# A nanobody against a STAS domain protein

A glutamate on a loop just past a helix was the most distinctive residue of this site, a negative charge beside a patch of alanines and a strand with exposed backbone. The target was a STAS domain-containing protein from Aureimonas, possibly one domain of it, and the binder was a nanobody. All structures here were computed, and each outcome reflects a model's rating of the interface, not a measurement.

Target sequence: MRKPKTAAAKAAPKAGATIELVPHLDYPAAAALHESLLAARGEPIVIDASAVERIGGQCLQVLLSAVVTWKSDMTALEIAKPSQGFQDGLQLLGLTVDSLIDKEITR

Starting nanobody: DVQLQESGGGLVQAGGSLRLSCAASGSILSFDIMGWWRQAPGKEREFVARINSGGRINLADSVKGRFTISIDSAENTLALQMNRLKPEDTAVYYCFAVKKRAYWGQGTQVTVSS

Folding the sequences together gives this model.
Amino acid sequence: MRKPKTAAAKAAPKAGATIELVPHLDYPAAAALHESLLAARGEPIVIDASAVERIGGQCLQVLLSAVVTWKSDMTALEIAKPSQGFQDGLQLLGLTVDSLIDKEITR
Amino acid sequence: DVQLQESGGGLVQAGGSLRLSCAASGSILSFDIMGWWRQAPGKEREFVARINSGGRINLADSVKGRFTISIDSAENTLALQMNRLKPEDTAVYYCFAVKKRAYWGQGTQVTVSS
């Protein structure tokens, strides 16, 4: 059984950034999303998907490219709190949150 | 909202040095990431340097050994010390910060003459 000292020793996880996704991830949002990800490249990131109401193909492509990039950089990327709208948008393209994250392993 | 203002740019001879500063509205320690990008005429923006809230620093290969990034928490500024400048370092330098999304300054011109 491990004691709190081990948690304290690893409690200083990599400092990272949180990128908050906007409710409407349609075509006009793609450039801003891409710039935020570029600015955070090289850091472990959490992408907060809790506010998403819908996601279009351009923003989805930006996210897929980010997953590949972070995996290539050997750096953590997490999708947190995926809303129903986010999940629905992925499903229309044959994806789940899990399969989105796993893409870099098979490709 | 976050506002970033760069200063310290100018004209310098090759081999010289410049120190850029970036002032932020609000506490500079509140950002997840701060850093610098640059854009030369006719080129896409390129990454220069960043520092995260844990103090981890990353530099572009083209500037390693010549540029140093630091935070001055007392002055609430981000700094970029640029040494042994080359003409190819000529660009507009943009400060950026990340907290939920990216914020960018308006840029400061650095010109390195041969």

Numbering ran sequentially along each chain, not by an antibody scheme. The glutamate was the target's Glu43, the helical face ran from Glu35 to Ala40, and the strand from Ala17 to Glu20. Every swap was made in the nanobody, on the best design so far, called the parent sequence.

## The Glu43 loop and the strand

The first variant combined Ile33→Gln in CDR1 with Arg50→Ser and Arg56→Thr in CDR2. Predicted binding was sharply reduced, and the model could not place the nanobody reliably. Both arginines had formed salt bridges with the target's Glu43 and hydrogen bonds to the neighboring loop backbone, while Ile33 had rested against Ala17, Ala40 and Glu43. Losing both charges was a plausible cause, but no single swap could be blamed.

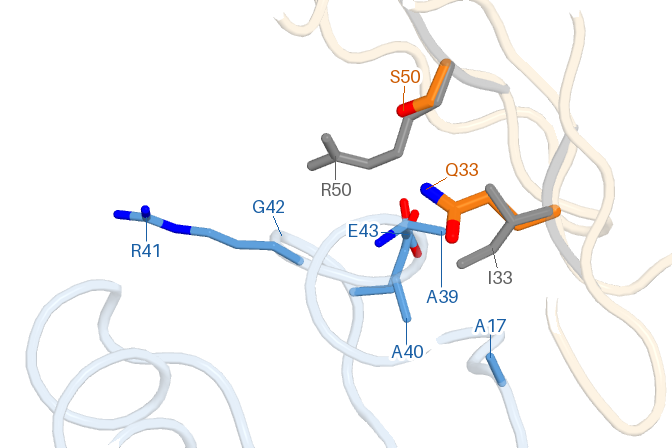
Ile33→Gln and Arg50→Ser laid onto the parent's pose near Ala17, Ala40 and Glu43, with old side chains gray, new ones orange and target residues blue. Here and below, any dashes link polar atoms that lie close in one sampled model; the text counts only contacts that most of the models share.

Asp32→Ser, in CDR1, was strongly disfavored by the calculation. The aspartate had lain against the target's Ala17 and hydrogen-bonded to the backbone of Thr18, whereas serine left the pose uncertain. Although serine can form hydrogen bonds, it probably lacked the reach or charge to hold the strand.

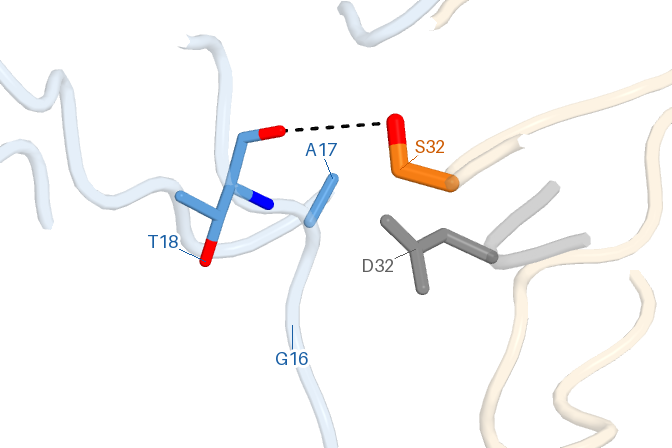
Asp32→Ser beside the target's Gly16, Ala17 and Thr18.

Val98→Tyr, in CDR3, scored far below the parent sequence. Valine had made a compact nonpolar contact with Ala39 on the target's helix, and with tyrosine no dependable complex emerged. The aromatic ring was probably too large for the space between helix and strand.

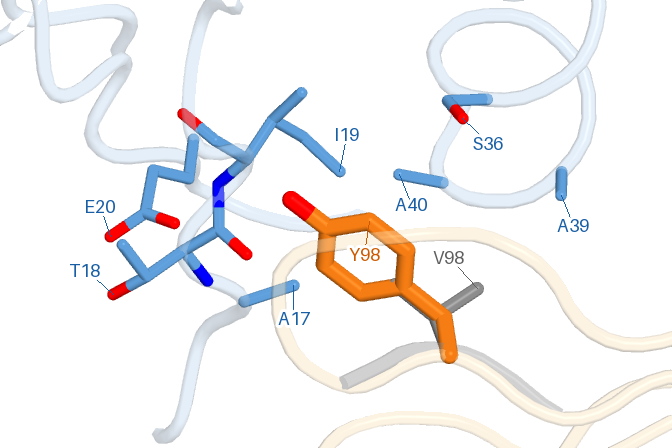
Val98→Tyr laid onto the parent's pose near the target's Thr18, Ser36 and Ala39.

## The rim and the CDR3 contacts

With Ser53→Lys in CDR2, predicted binding was improved. Serine had only grazed the target's Ala15, and lysine made no persistent contact with the target, so the contacts did not explain the gain. This variant became the parent sequence.

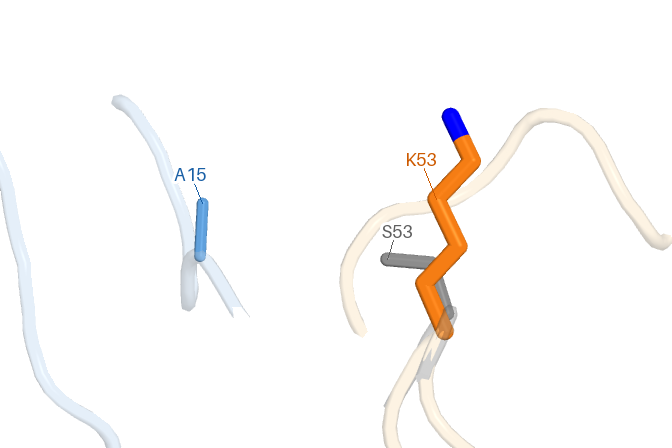
Ser53→Lys near the target's Ala15.

Phe96→Met, at the base of CDR3, left predicted binding essentially unchanged. Methionine leaned on the target's Ala39 as phenylalanine had, suggesting that this contact needed nonpolar surface more than an aromatic ring. Phe96 was retained.

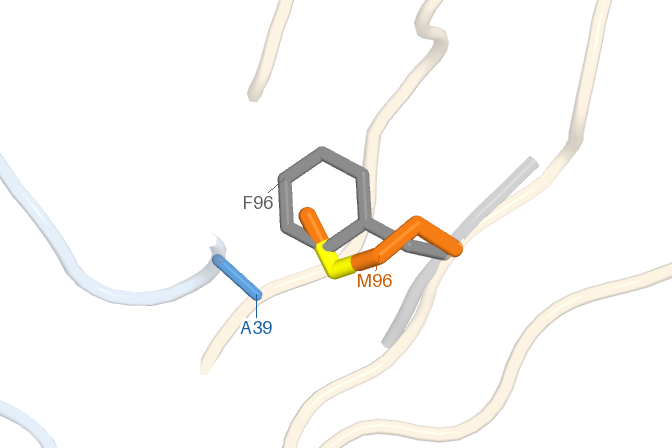
Phe96→Met against the target's Ala39.

Lys100→Gly, further along CDR3, was computed to be favorable. Lysine had formed backbone-to-backbone hydrogen bonds with the target's Thr18 and Glu20 and had also packed against Glu20. Glycine gave up the packing but kept the hydrogen bonds. The main chain therefore seemed to do the work here, perhaps settling more easily without a side chain. Gly100 joined Lys53 in the parent sequence.

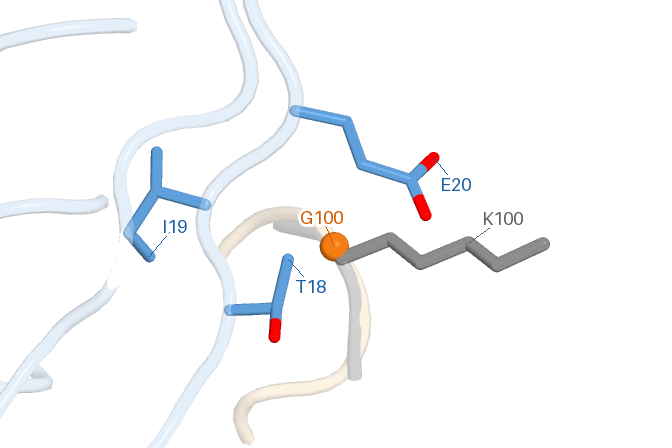
Lys100→Gly alongside the target's Thr18, Ile19 and Glu20.

Val98→Ile scored below the new parent sequence. Isoleucine kept the contact with the target's Ala39 and extended to Ala40, but the nanobody's Ile33 lost its own contact with Ala40. The extra methyl group may simply have displaced a neighbor, and valine stayed.

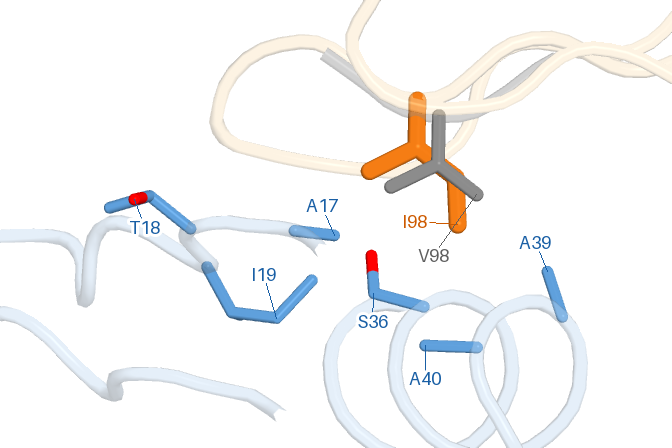
Val98→Ile near the target's Ala39 and Ala40.

Asn52→Glu in CDR2, Phe96→Ile and Gly100→Pro together were computed to be highly unfavorable, and no convincing pose was found. Asn52 had hydrogen-bonded to the target's Glu43, which a glutamate would tend to repel. Proline lacks the backbone NH that glycine could offer the strand, and isoleucine changed the shape facing Ala39. Any of these could have contributed.

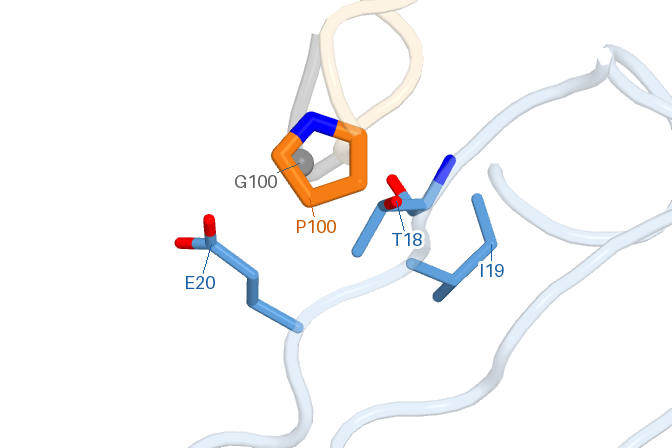
Gly100→Pro laid onto the parent's pose beside the target's Thr18, Ile19 and Glu20.

## The alanine patch and its borders

Ile33→Met on its own was strongly disfavored by the calculation. Methionine touched the same target residues as isoleucine: Ala17, Ala40 and Glu43. Elsewhere, the nanobody's Arg50 lost its hydrogen bond to the Gly42 backbone, and Val98 lost contact with Ala39. The longer side chain may have shifted the fit in this setting, though these changes did not clearly account for so large a drop.

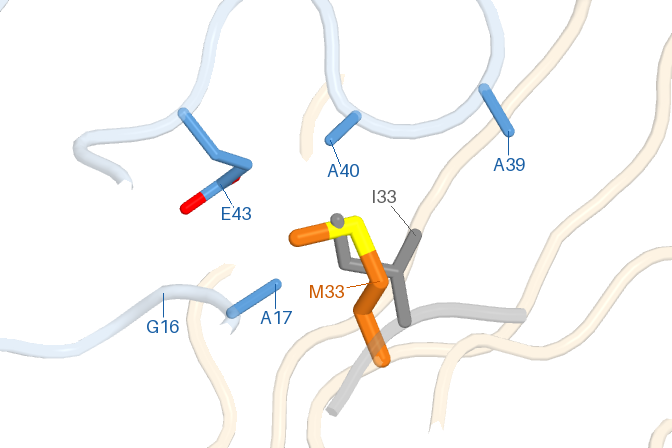
Ile33→Met among the target's Ala17, Ala40 and Glu43.

For Arg50→Gln, predicted binding was greatly reduced. Arginine had combined a salt bridge to the target's Glu43 with hydrogen bonds to the backbone of Arg41 and Gly42. Glutamine, which can donate hydrogen bonds but is shorter and neutral, gave no trustworthy pose. Polarity alone appeared insufficient.

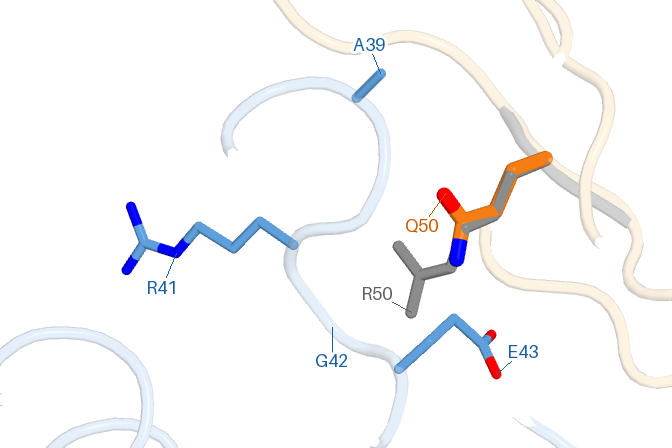
Arg50→Gln laid onto the parent's pose at the target's Arg41, Gly42 and Glu43.

A variant carrying Ile33→Met, Val98→Leu and Gly100→Tyr scored far below the parent sequence. Met33 lacked the old contact with the target's Ala17, Leu98 reached Ala40 as well as Ala39, and Tyr100 lay against Thr18 and Glu20 but kept backbone hydrogen bonding only with Glu20. The nanobody's Trp104 gained a hydrogen bond to Glu35, while Arg50 came away from Gly42. The combined bulk may have pushed the partners out of register.

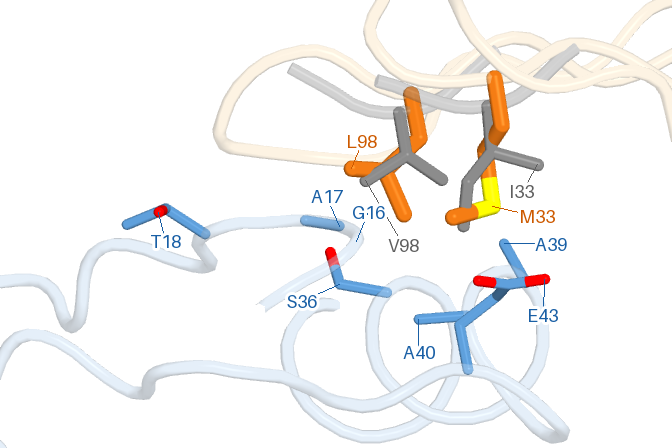
Ile33→Met and Val98→Leu near the target's Ala17, Ala39, Ala40 and Glu43.

## The strand edge

Asp32→Asn, Asn52→His and Gly100→Asn, made together, were heavily disfavored by the calculation, and the nanobody's placement became unreliable. The original residues had supplied hydrogen bonds to the target's Thr18 backbone, to Glu43 and to the strand edge, respectively. All the replacements could form hydrogen bonds too, so charge or geometry may have mattered, but their effects could not be separated.

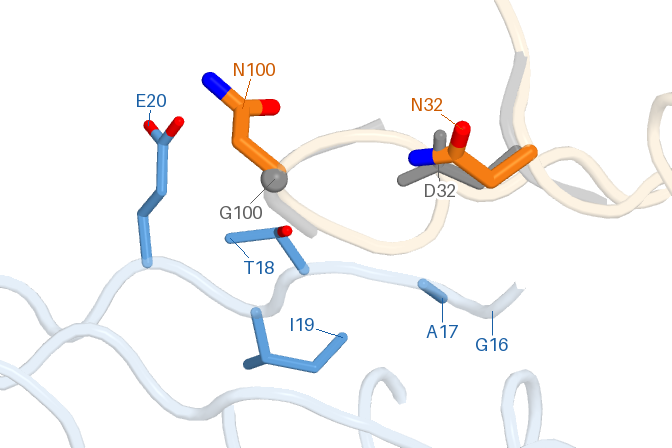
Gly100→Asn and Asp32→Asn laid onto the parent's pose along the target's strand from Ala17 to Glu20.

Taken alone, Gly100→Tyr was computed to be very unfavorable. Tyrosine preserved the backbone hydrogen bonds with the target's Thr18 and Glu20 and added packing against both, so no lost contact explained the result. Since glycine had also outscored lysine, a large side chain here may have strained the pairing of the backbones.

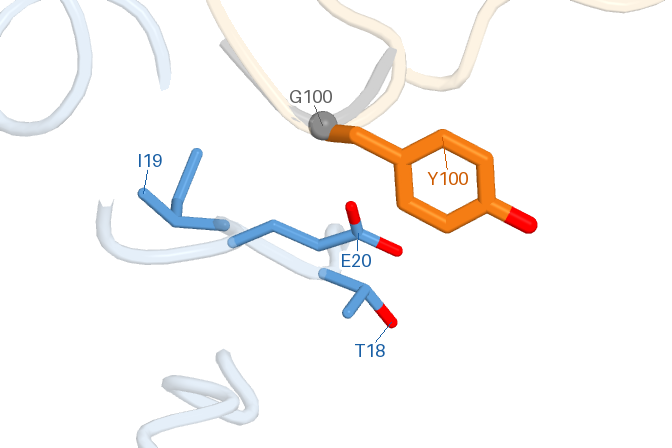
Gly100→Tyr against the target's Thr18, Ile19 and Glu20.

Asp32→Phe, Ile33→Leu and Phe96→Met in combination greatly reduced predicted binding and left the pose unresolved. Phenylalanine could not reproduce the aspartate's side-chain hydrogen bonding to the target's Thr18, and leucine presented a different shape to Ala17 and Ala40. Met96 had been tolerated earlier, so suspicion fell on the CDR1 swaps.

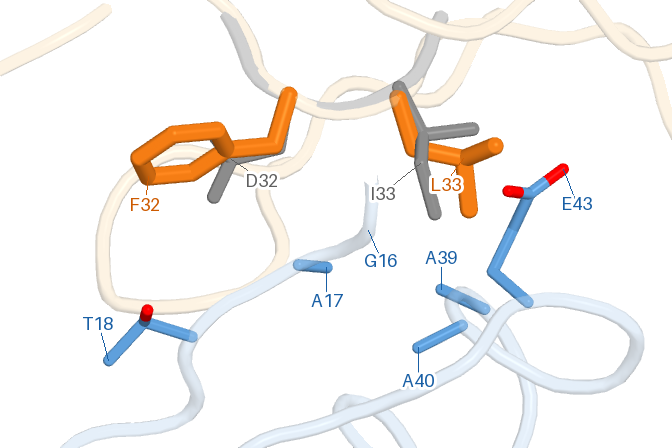
Ile33→Leu and Asp32→Phe laid onto the parent's pose near the target's Ala17, Thr18 and Ala40.

## Around Glu43 and the helix

Arg50→Glu scored far below the parent sequence, with no credible placement on the target. The swap put a negative charge where the salt bridge to Glu43 had been. A carboxylate also cannot donate hydrogen bonds to backbone carbonyls, so it probably suited neither feature of the loop.

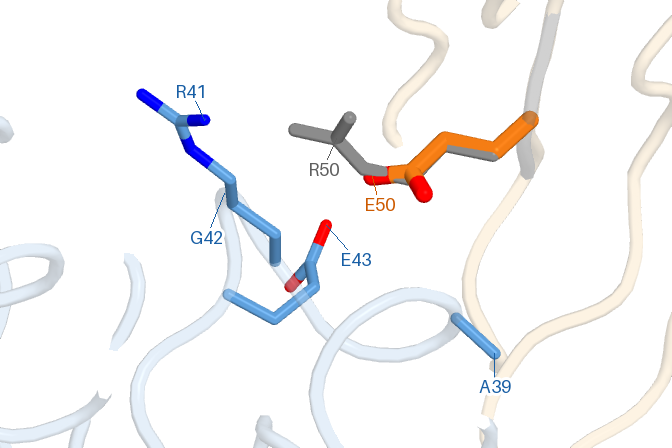
Arg50→Glu laid onto the parent's pose facing the target's Arg41, Gly42 and Glu43.

Arg50→Ser, now made alone, was also strongly disfavored by the calculation, and the pose was again uncertain. Serine was presumably too short to replace arginine's bonds to the target's Arg41, Gly42 and Glu43. Because neutral replacements scored poorly just as the acid did, the loss of arginine itself seemed to be the problem.

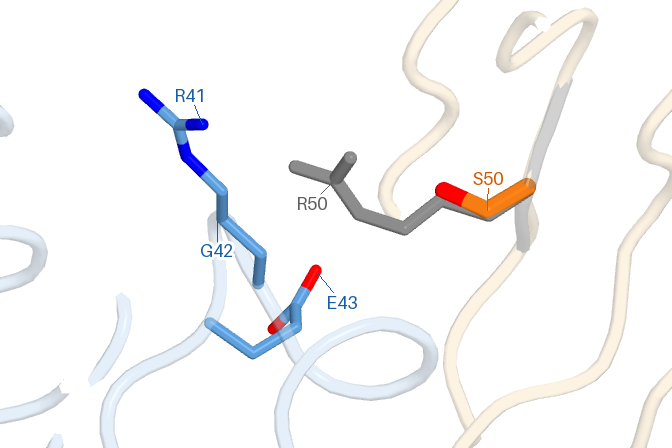
Arg50→Ser laid onto the parent's pose near the target's Arg41, Gly42 and Glu43.

With Asp32→Gly, Phe96→Tyr and the CDR3 swap Arg101→Lys, predicted binding was sharply reduced and no reliable complex formed. Glycine removed the side chain that had met the target's Ala17 and Thr18, tyrosine added a hydroxyl near Ala39, and Arg101 had only brushed Ser36. The earlier serine result made position 32 a likely contributor, though it was not isolated here.

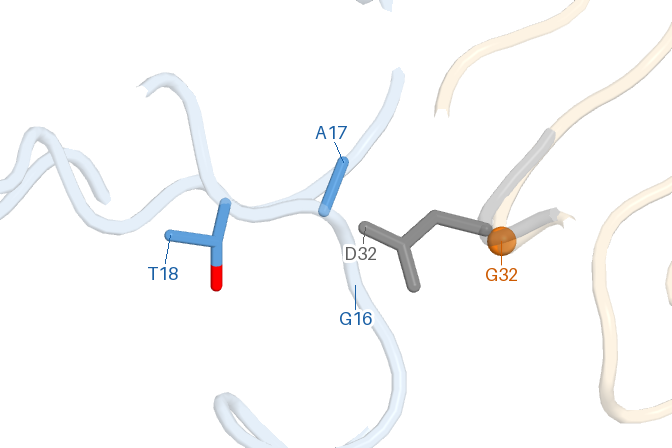
Asp32→Gly laid onto the parent's pose beside the target's Gly16, Ala17 and Thr18.

Ile33→Met, Asn52→Ile and Arg101→Gln together scored above the parent sequence and were carried forward. Met33 added the target's Gly16 to the contacts with Ala17, Ala40 and Glu43. Ile52 traded asparagine's hydrogen bond to Glu43 for packing on Gly16 and Glu43, and the nanobody's Asn58 picked up a hydrogen bond to that glutamate. Gln101, like arginine, scarcely met Ser36. Arg50 left Gly42 and bonded to the Ala39 backbone, while Val98 moved from Ala39 to Ala17.

Methionine alone had been disfavored, so its effect seemed to depend on its companions. Met33 and Ile52 may have formed a joint nonpolar surface over Gly16, but no swap could be credited individually.

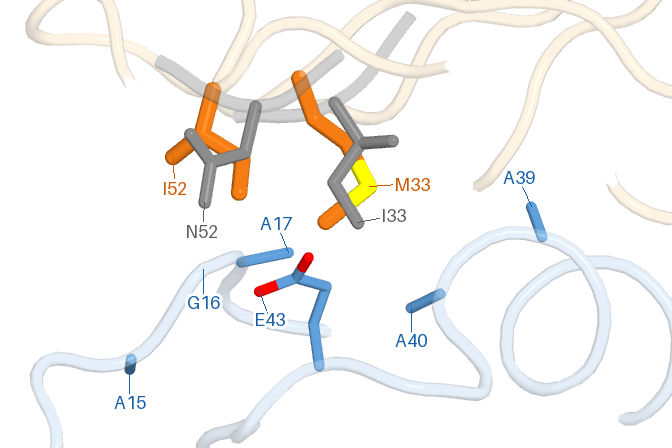
Ile33→Met and Asn52→Ile near the target's Gly16, Ala17, Ala40 and Glu43.

## The whole interface

That variant was the best overall, carrying Ile33→Met, Asn52→Ile, Ser53→Lys, Lys100→Gly and Arg101→Gln. It scored far above the starting nanobody, and its interface was modelled with confidence.

Final nanobody: DVQLQESGGGLVQAGGSLRLSCAASGSILSFDMMGWWRQAPGKEREFVARIIKGGRINLADSVKGRFTISIDSAENTLALQMNRLKPEDTAVYYCFAVKGQAYWGQGTQVTVSS

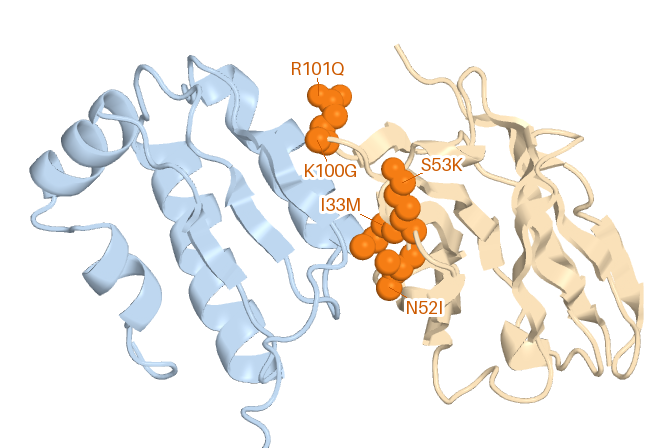
The final complex, with the target pale blue, the nanobody pale orange and the side chains that differ from the start as orange spheres.

At the target's Glu43 loop, the predictions favored a long, positive hydrogen-bond donor. The nanobody's Arg50 filled that role, supported by Arg56 and Asn58, which were never changed alone. Along the target's strand, they favored Asp32 to engage the Thr18 backbone and glycine at position 100 to pair with Thr18 and Glu20.

Over the target's Gly16, Ala17, Ala39 and Ala40, the calculation preferred closely fitted nonpolar side chains: valine at 98, phenylalanine or methionine at 96, and either isoleucine at 33 or methionine accompanied by Ile52 and Gln101. Lys53 was favored for no evident reason. The nanobody's Trp37, Arg45, Ala102 and Trp104 completed the modelled contact with the helix, including a salt bridge from Arg45 to Glu35, but went untested.

The predictions argued against replacing Arg50 or Asp32, enlarging position 98, or putting bulk at position 100, even where a larger side chain added contacts.